A minibinder against a mitochondrial Rho GTPase from Smittium

The starting design is a helical minibinder of 77 residues, set against a mitochondrial Rho GTPase from Smittium, or possibly one domain of it. All structures and binding outcomes here are predicted by computer, and none is measured.

Target sequence: MPPSDPPKIEPSSPIPEITDSIDELDITGYATLVTDDFDITEALEAALNEIFSRYDKDNDGFLNDSELDNFATFTNGQPFTPEEKADISENLDCSETTGHLSLSGFIQMYALQTCAGDEQETWKDLLKHGYNSNLLLSQK

Starting design: SKEHLEEIKKLREQLGSKVGFTKENVRKLIKFILDNAGELEDPEIRHEVRNIVKILKAAFKFMPEIIELVEELEAQL

The two are predicted to dock like this:
């Protein structure tokens, strides 16, 4: 029995720039994250709301520094740098009294990443939180 | 021109990067478009700028200084 997948076209020389495909997620056929009006879909907003709630332990609608660090460590392997936290507090919706990131600011961050930047990065975070390609949280 | 369209897309993508969502980068994008307002006669560029206006209005709706710039940009459309 042949042990291999169907062959791919291979160059005849050593492959000097093969990167692992790990760096780029193929989201072909995945659920839509962006509307025709370049806003996030209701499904994405609901998923982001649910994810936010996992970190907002006291349900006050804000992430304190520790909760934000937990989110960043889970998604990126390390907390946000002080420079990144300053950018968050200065440019996203945060509490006027504490400076903590609001739910609206959290959604704002993903809306910018998804609509202006790289939708694949948003999908990586969604998948890591247990969402499937249909933007559903498949649970037992 | 195609070169102008590609620069607009590059600045937009920078704004959407993980740490690029700064007011400075919004101002940079809007300034580039307004400094080249003659390019808005190109329908493909106008379409891209309309999309940018929608994105920025949604993302920065509670920041009057940014919304004022976005409305100035929108007035060229």
């Amino acid at each position: 029995m042949p042990p291999s997948d169907p062959p791919k076209i291979e160059p005849s020389s050593p492959i000097p720039e093969i990167t692992d495909s790990i760096d780029e997620l193929d989201i072909t056929g995945y659920a839509t994250l962006v509307t025709d009006d370049f806003d996030i879909t209701e499904a994405l907003e609901a998923a982001l709301n649910e994810i936010f709630s996992r970190y907002d332990k006291d349900n006050d609608g804000f992430l304190n520094d520790s909760e934000l660090d937990n989110f960043a460590t889970f998604t990126n392997g390390q907390p946000f740098t002080p420079e990144e936290k300053a950018d968050i507090s200065e440019n996203l919706d945060c509490s006027e009294t504490t400076g903590h990131l609001s739910l609206s600011g959290f959604i704002q961050m993903y809306a910018l990443q998804t609509c202006a930047g790289d939708e694949q990065e948003t999908w990586k975070d969604l998948l890591k939180h247990g969402y499937n390609s249909n933007l559903l949280l498949s649970q037992k | 021109s195609k070169e102008h369209l590609e620069e607009i897309k590059k600045l937009r993508e920078q704004l959407g990067s993980k740490v690029g969502f700064t007011k400075e980068n919004v101002r940079k994008l809007i300034k580039f478009i307004l400094d080249n307002a003659g390019e808005l006669e190109d329908p493909e560029i106008r379409h891209e700028v309309r999309n940018i206006v929608k994105i920025l209005k949604a993302a920065f709706k509670f920041m009057p200084e940014i919304i004022e710039l976005v409305e100035e940009l929108e007035a060229q459309l």

The binder's first loop lies across a target helix, with V19 against E84, T22 and K23 at N91, and F21 among D87, I88, N91, L92, M109 and L112. Its fourth helix, through N51, I55, A59 and F60, runs from the target's F38 to Q108, L112, C115 and A116. Binder R12 hydrogen-bonds to the backbone of A116, and M63 rests against N91 and L92. Each variant is made from, and compared with, the best design so far, called the template. Swaps always name binder residues.

1. F60Y adds a hydroxyl to a fourth-helix ring that lies against the target's L112. The swap is expected to help greatly, and the variant becomes the template. Tyrosine keeps the L112 contact, while binder A58 gains the target's D39 and binder M63 loses N91. The hydroxyl shows no hydrogen bond to the target, so the contacts leave the size of the gain unexplained.

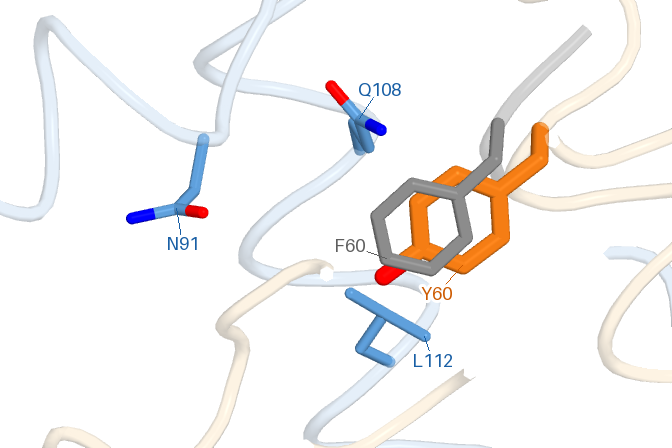
F60Y near the target's N91, Q108 and L112, with the old side chain gray, the new one orange and target residues blue. In every panel, a dashed line is a polar contact in that particular model; the text counts only contacts that most of the models share.

2. K54F replaces a fourth-helix lysine that leans on the target's D37 and F38. The prediction is that this hurts badly. The variant cannot be placed reliably on the target, perhaps because a rigid ring fits poorly where a slender chain lay along an acidic loop.

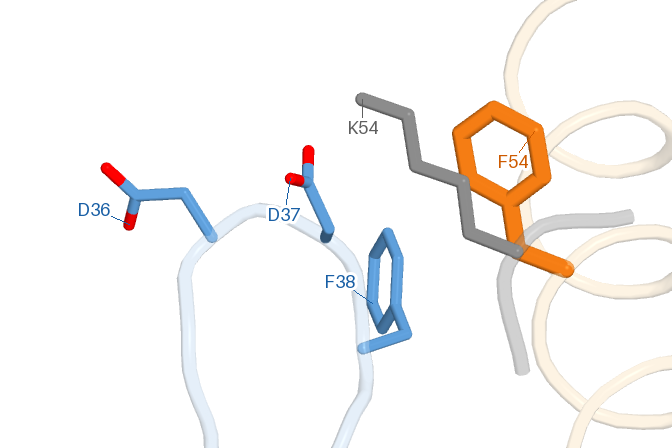
K54F beside the target's D36, D37 and F38.

3. K23S shortens a second-helix residue that meets the target's N91 through both packing and a backbone hydrogen bond. This is expected to hurt severely. Serine keeps the bond but not the packing, and binder M63 leaves L92, although K18 and T22 pick up the target's N76 and D87, respectively. The backbone bond alone seems insufficient here.

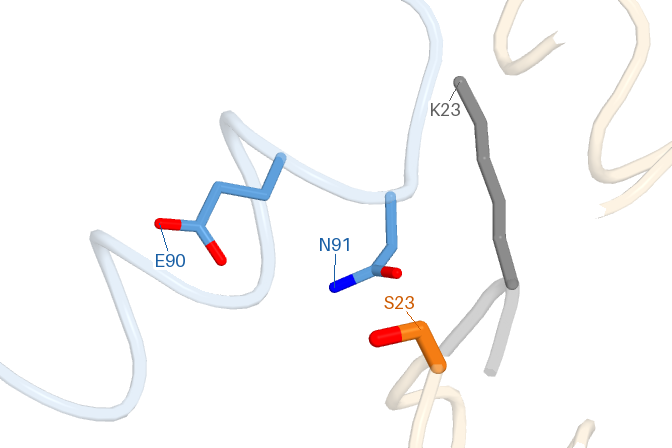
K23S with the target's E90 and N91.

4. K54R keeps the positive charge on the side chain lying against the target's D37 and F38. It is expected to hurt a great deal. Arginine only grazes D36, D37 and F38, and binder A58 loses D39. Charge alone evidently does not suffice, and the broad guanidinium group may, like a phenyl ring, be too bulky.

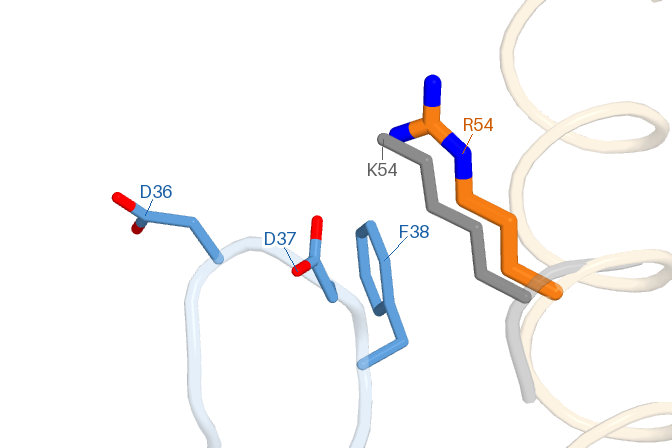
K54R next to the target's D36, D37 and F38.

5. M63I puts a branched side chain in place of the loop methionine touching the target's L92. The swap is expected to hurt. Isoleucine loses L92 and merely brushes N91, despite new contacts made by the binder's first loop. Methionine's longer, more flexible chain probably supplies the needed reach.

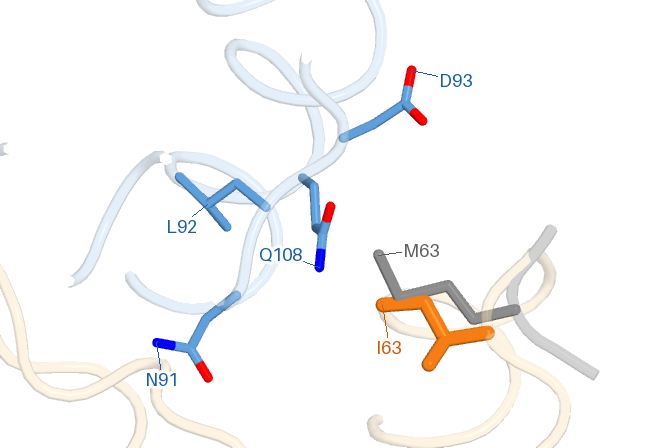
M63I among the target's N91, L92, D93 and Q108.

6. F21L/I55T alters the loop ring seated among the target's D87, I88, N91 and L92, and the isoleucine covering F38, C115 and A116. Together the swaps are expected to hurt heavily, and no dependable binding position emerges. Both reduce nonpolar surface, a plausible cause, but their shares cannot be separated.

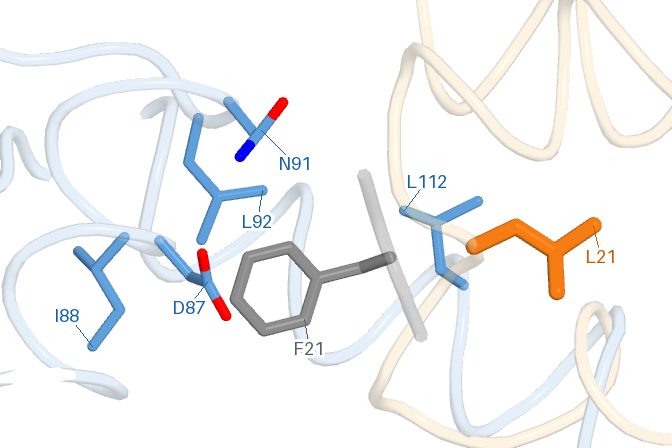
F21L, overlaid on the template's pose, with the target's D87, I88, N91, L92 and L112.

7. R12I removes the first-helix arginine that touches the target's A116 and hydrogen-bonds to its backbone. Modelling suggests that this hurts greatly. The binder's placement becomes uncertain, possibly because isoleucine has neither the length nor the donor groups to make that bond.

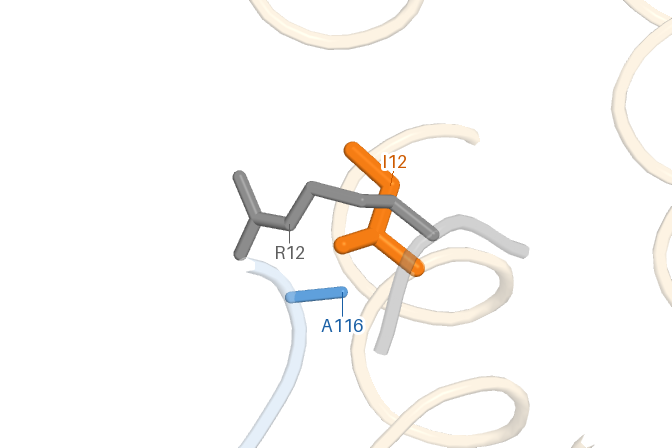
R12I at the target's A116.

8. E13K/V19F changes a first-helix glutamate skimming the target's A116 and G117, and a loop valine now only loosely touching E84 and D87. The pair is expected to help substantially, and both swaps enter the template. K13 contacts G117 and hydrogen-bonds to its backbone, F19 spreads over F80, E84 and I88, and binder F21 regains M109. The ring may fill space that valine left open, while lysine suits an acidic target, but either swap could account for the gain.

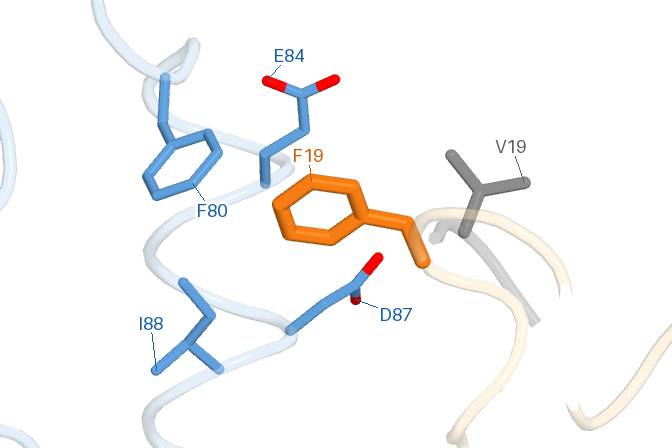
V19F with the target's F80, E84, D87 and I88.

9. L15Q makes a polar residue of the first-helix leucine resting on the target's L112. The swap is expected to hurt sharply. Glutamine makes only glancing contact with L112 and A116, binder R12 no longer packs against A116, and K13 lets go of G117. A nonpolar contact here probably steadies this stretch of helix on the target.

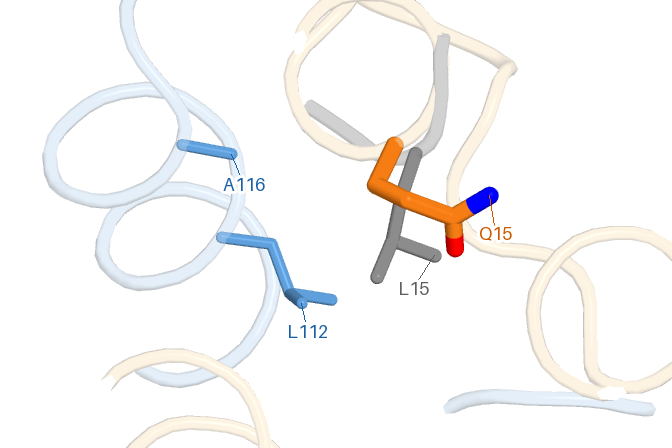
L15Q facing the target's L112 and A116.

10. F19M/F21E replaces both loop rings, the first lying over the target's F80, E84 and I88, the second over D87, I88, N91, L92 and M109. This variant is expected to hurt badly, and it finds no convincing seat on the target. A carboxylate among nonpolar residues and beside D87 is a likely liability, though the loss of the F19 ring may also count.

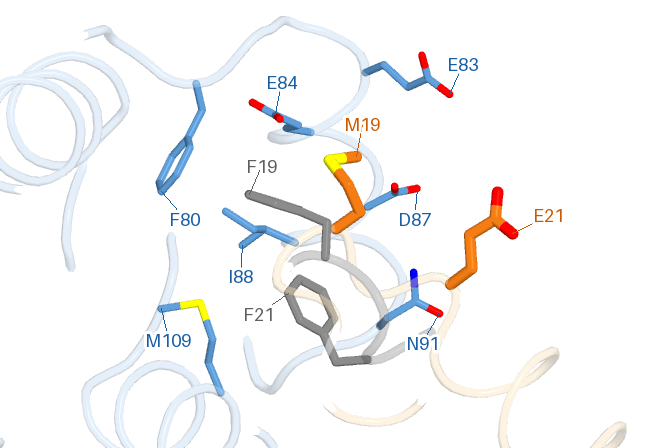
F19M and F21E, overlaid on the template's pose, with target residues including F80, E84, D87, I88, N91 and M109.

11. A58N gives an amide to a fourth-helix alanine in faint contact with the target's F38 and D39. The swap is expected to help, and it is carried into the template. Asparagine hydrogen-bonds to the backbone at D37 and F38 and lies against D39. Its short polar side chain appears well matched to a loop with backbone groups free to pair.

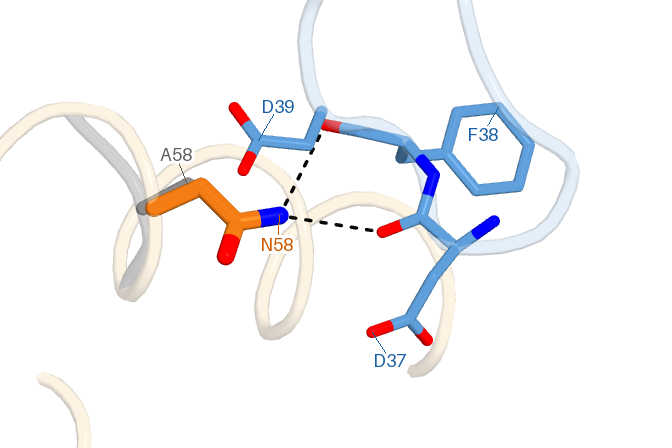
A58N alongside the target's D37, F38 and D39.

12. F21T/N51V shrinks the loop ring that spans the target's D87, I88, N91, L92 and M109, and changes a fourth-helix asparagine touching F38. By prediction, the combination hurts severely. V51 still meets F38, but T21 scarcely reaches N91 and L112, and binder L15 loses L112. The vacated ring site is the likelier cause, although neither swap is tested alone.

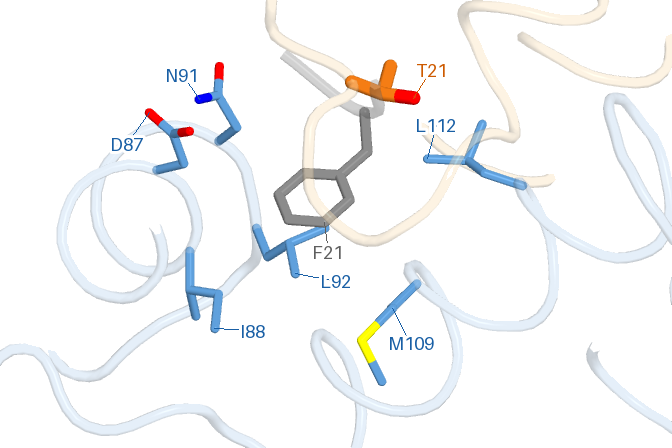
F21T amid the target's D87, I88, N91, L92, M109 and L112.

13. F21Y/M63G adds a hydroxyl to the same ring and removes the methionine side chain, which now touches the target's L92 and D93. The pair is expected to hurt. Y21 keeps the ring's partners except D87, while G63 has no lasting contact. Binder K23 stops packing against N91 and A59 loses its bond to Q108, though K18 gains one to N76. Losing methionine could explain the decline, as with M63I, but the hydroxyl may contribute.

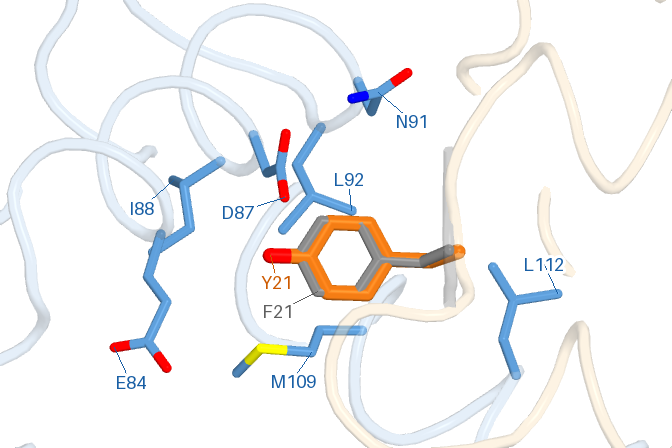
F21Y with target residues including D87, I88, N91, L92 and M109.

14. K18E/K54E reverses two charges, on a loop lysine hovering near the target's N76, Q113, E121 and D125, and on the lysine against D37 and F38. The variant is expected to make little difference, and the template stands. E18 stays loosely near N76, E54 keeps F38 but not D37, and binder K23 loses its packing with N91. Unless the swaps offset each other, neither positive charge is essential, and position 54 seems more sensitive to bulk than to charge.

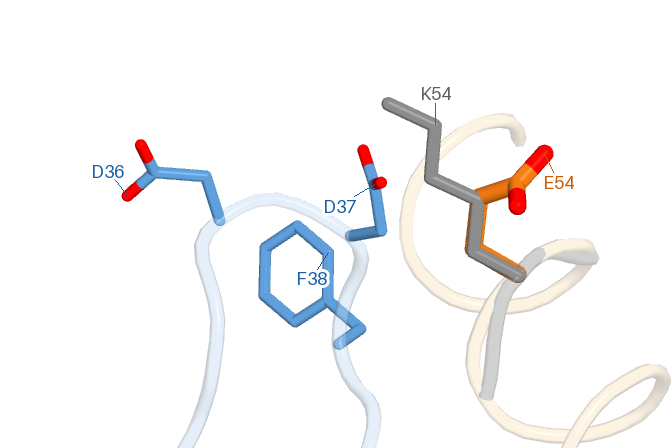
K54E by the target's D36, D37 and F38.

15. G16R/A59I enlarges two small residues. The first-helix glycine sits near the target's L112, Q113, A116 and G117, while the fourth-helix alanine touches L112 and makes a backbone hydrogen bond to Q108. The swaps are expected to hurt greatly, and the model yields no trustworthy complex. Either larger side chain might hold the binder away from the target helix.

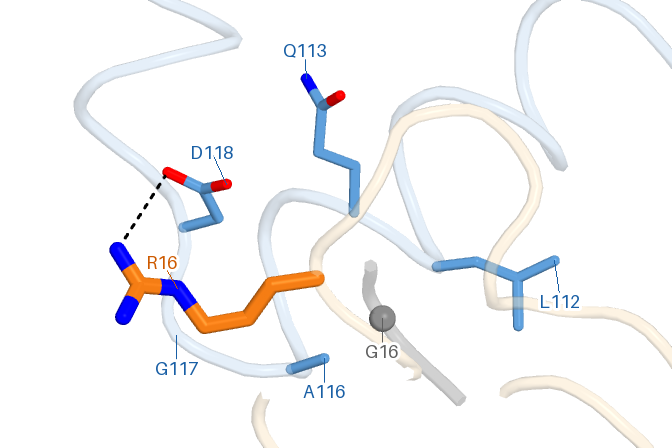
G16R near the target's L112, Q113, A116, G117 and D118.

16. R12P puts proline in place of the arginine bonded to the backbone of the target's A116. A large loss is predicted: the swap is expected to hurt binding badly. Proline still touches A116, but the bond disappears, the binder shifts and its L15 leaves L112, while K18 gains a bond to N76. As with isoleucine, the missing donor is a likely cause, and proline may also distort the helix.

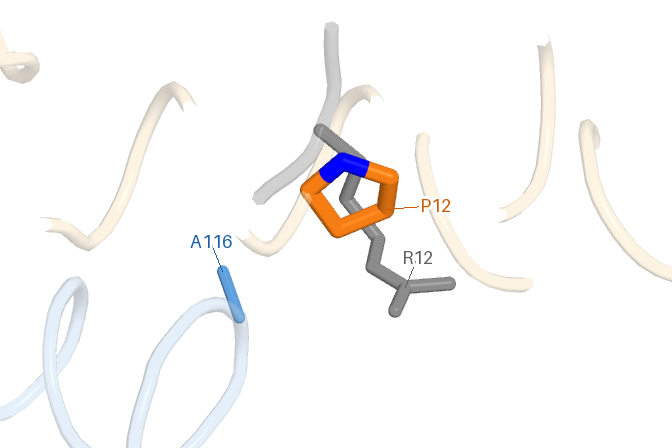
R12P at the target's A116, with the old binder superposed on the new pose.

The best design is variant 11, which carries E13K/V19F/A58N/F60Y. It is predicted to bind far better than the starting design, and its interface is modelled with confidence.

Final design: SKEHLEEIKKLRKQLGSKFGFTKENVRKLIKFILDNAGELEDPEIRHEVRNIVKILKNAYKFMPEIIELVEELEAQL

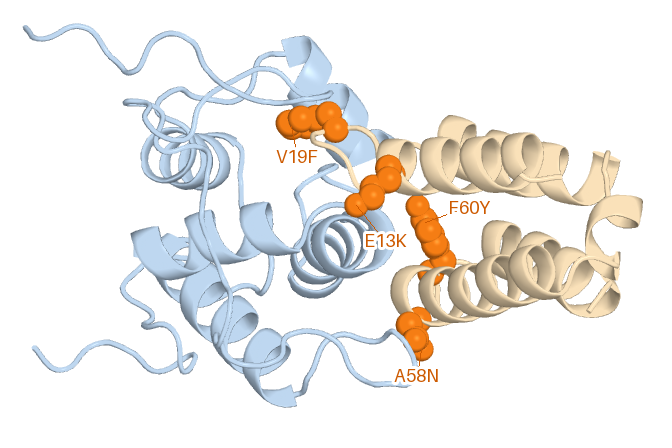
The final complex, with the target pale blue, the binder pale orange and side chains that differ from the start as orange spheres.

The predictions favor a binder that covers the target's nonpolar patches and hydrogen-bonds to the backbone around them. On the binder's loop, they favor phenylalanine at 21, over the target's I88, L92 and M109, and probably another at 19, over F80. K13 arrives together with F19, but its bond to G117 is not among the final design's main contacts. Around the target's L112, the preferred binder residues are leucine at 15 and tyrosine at 60, with the small G16 and A59 and the nonpolar I55 retained on evidence from paired swaps only.

For backbone bonds, the models favor binder R12 reaching A116 and N58 reaching D37 and F38. They also prefer long side chains at 23 and 63, against the target's N91 and L92, and a slender one at 54, apparently of either charge. They argue against bulky groups at 54, a polar residue at 15, side chains unable to donate a hydrogen bond at 12, and probably anything small or charged at 21.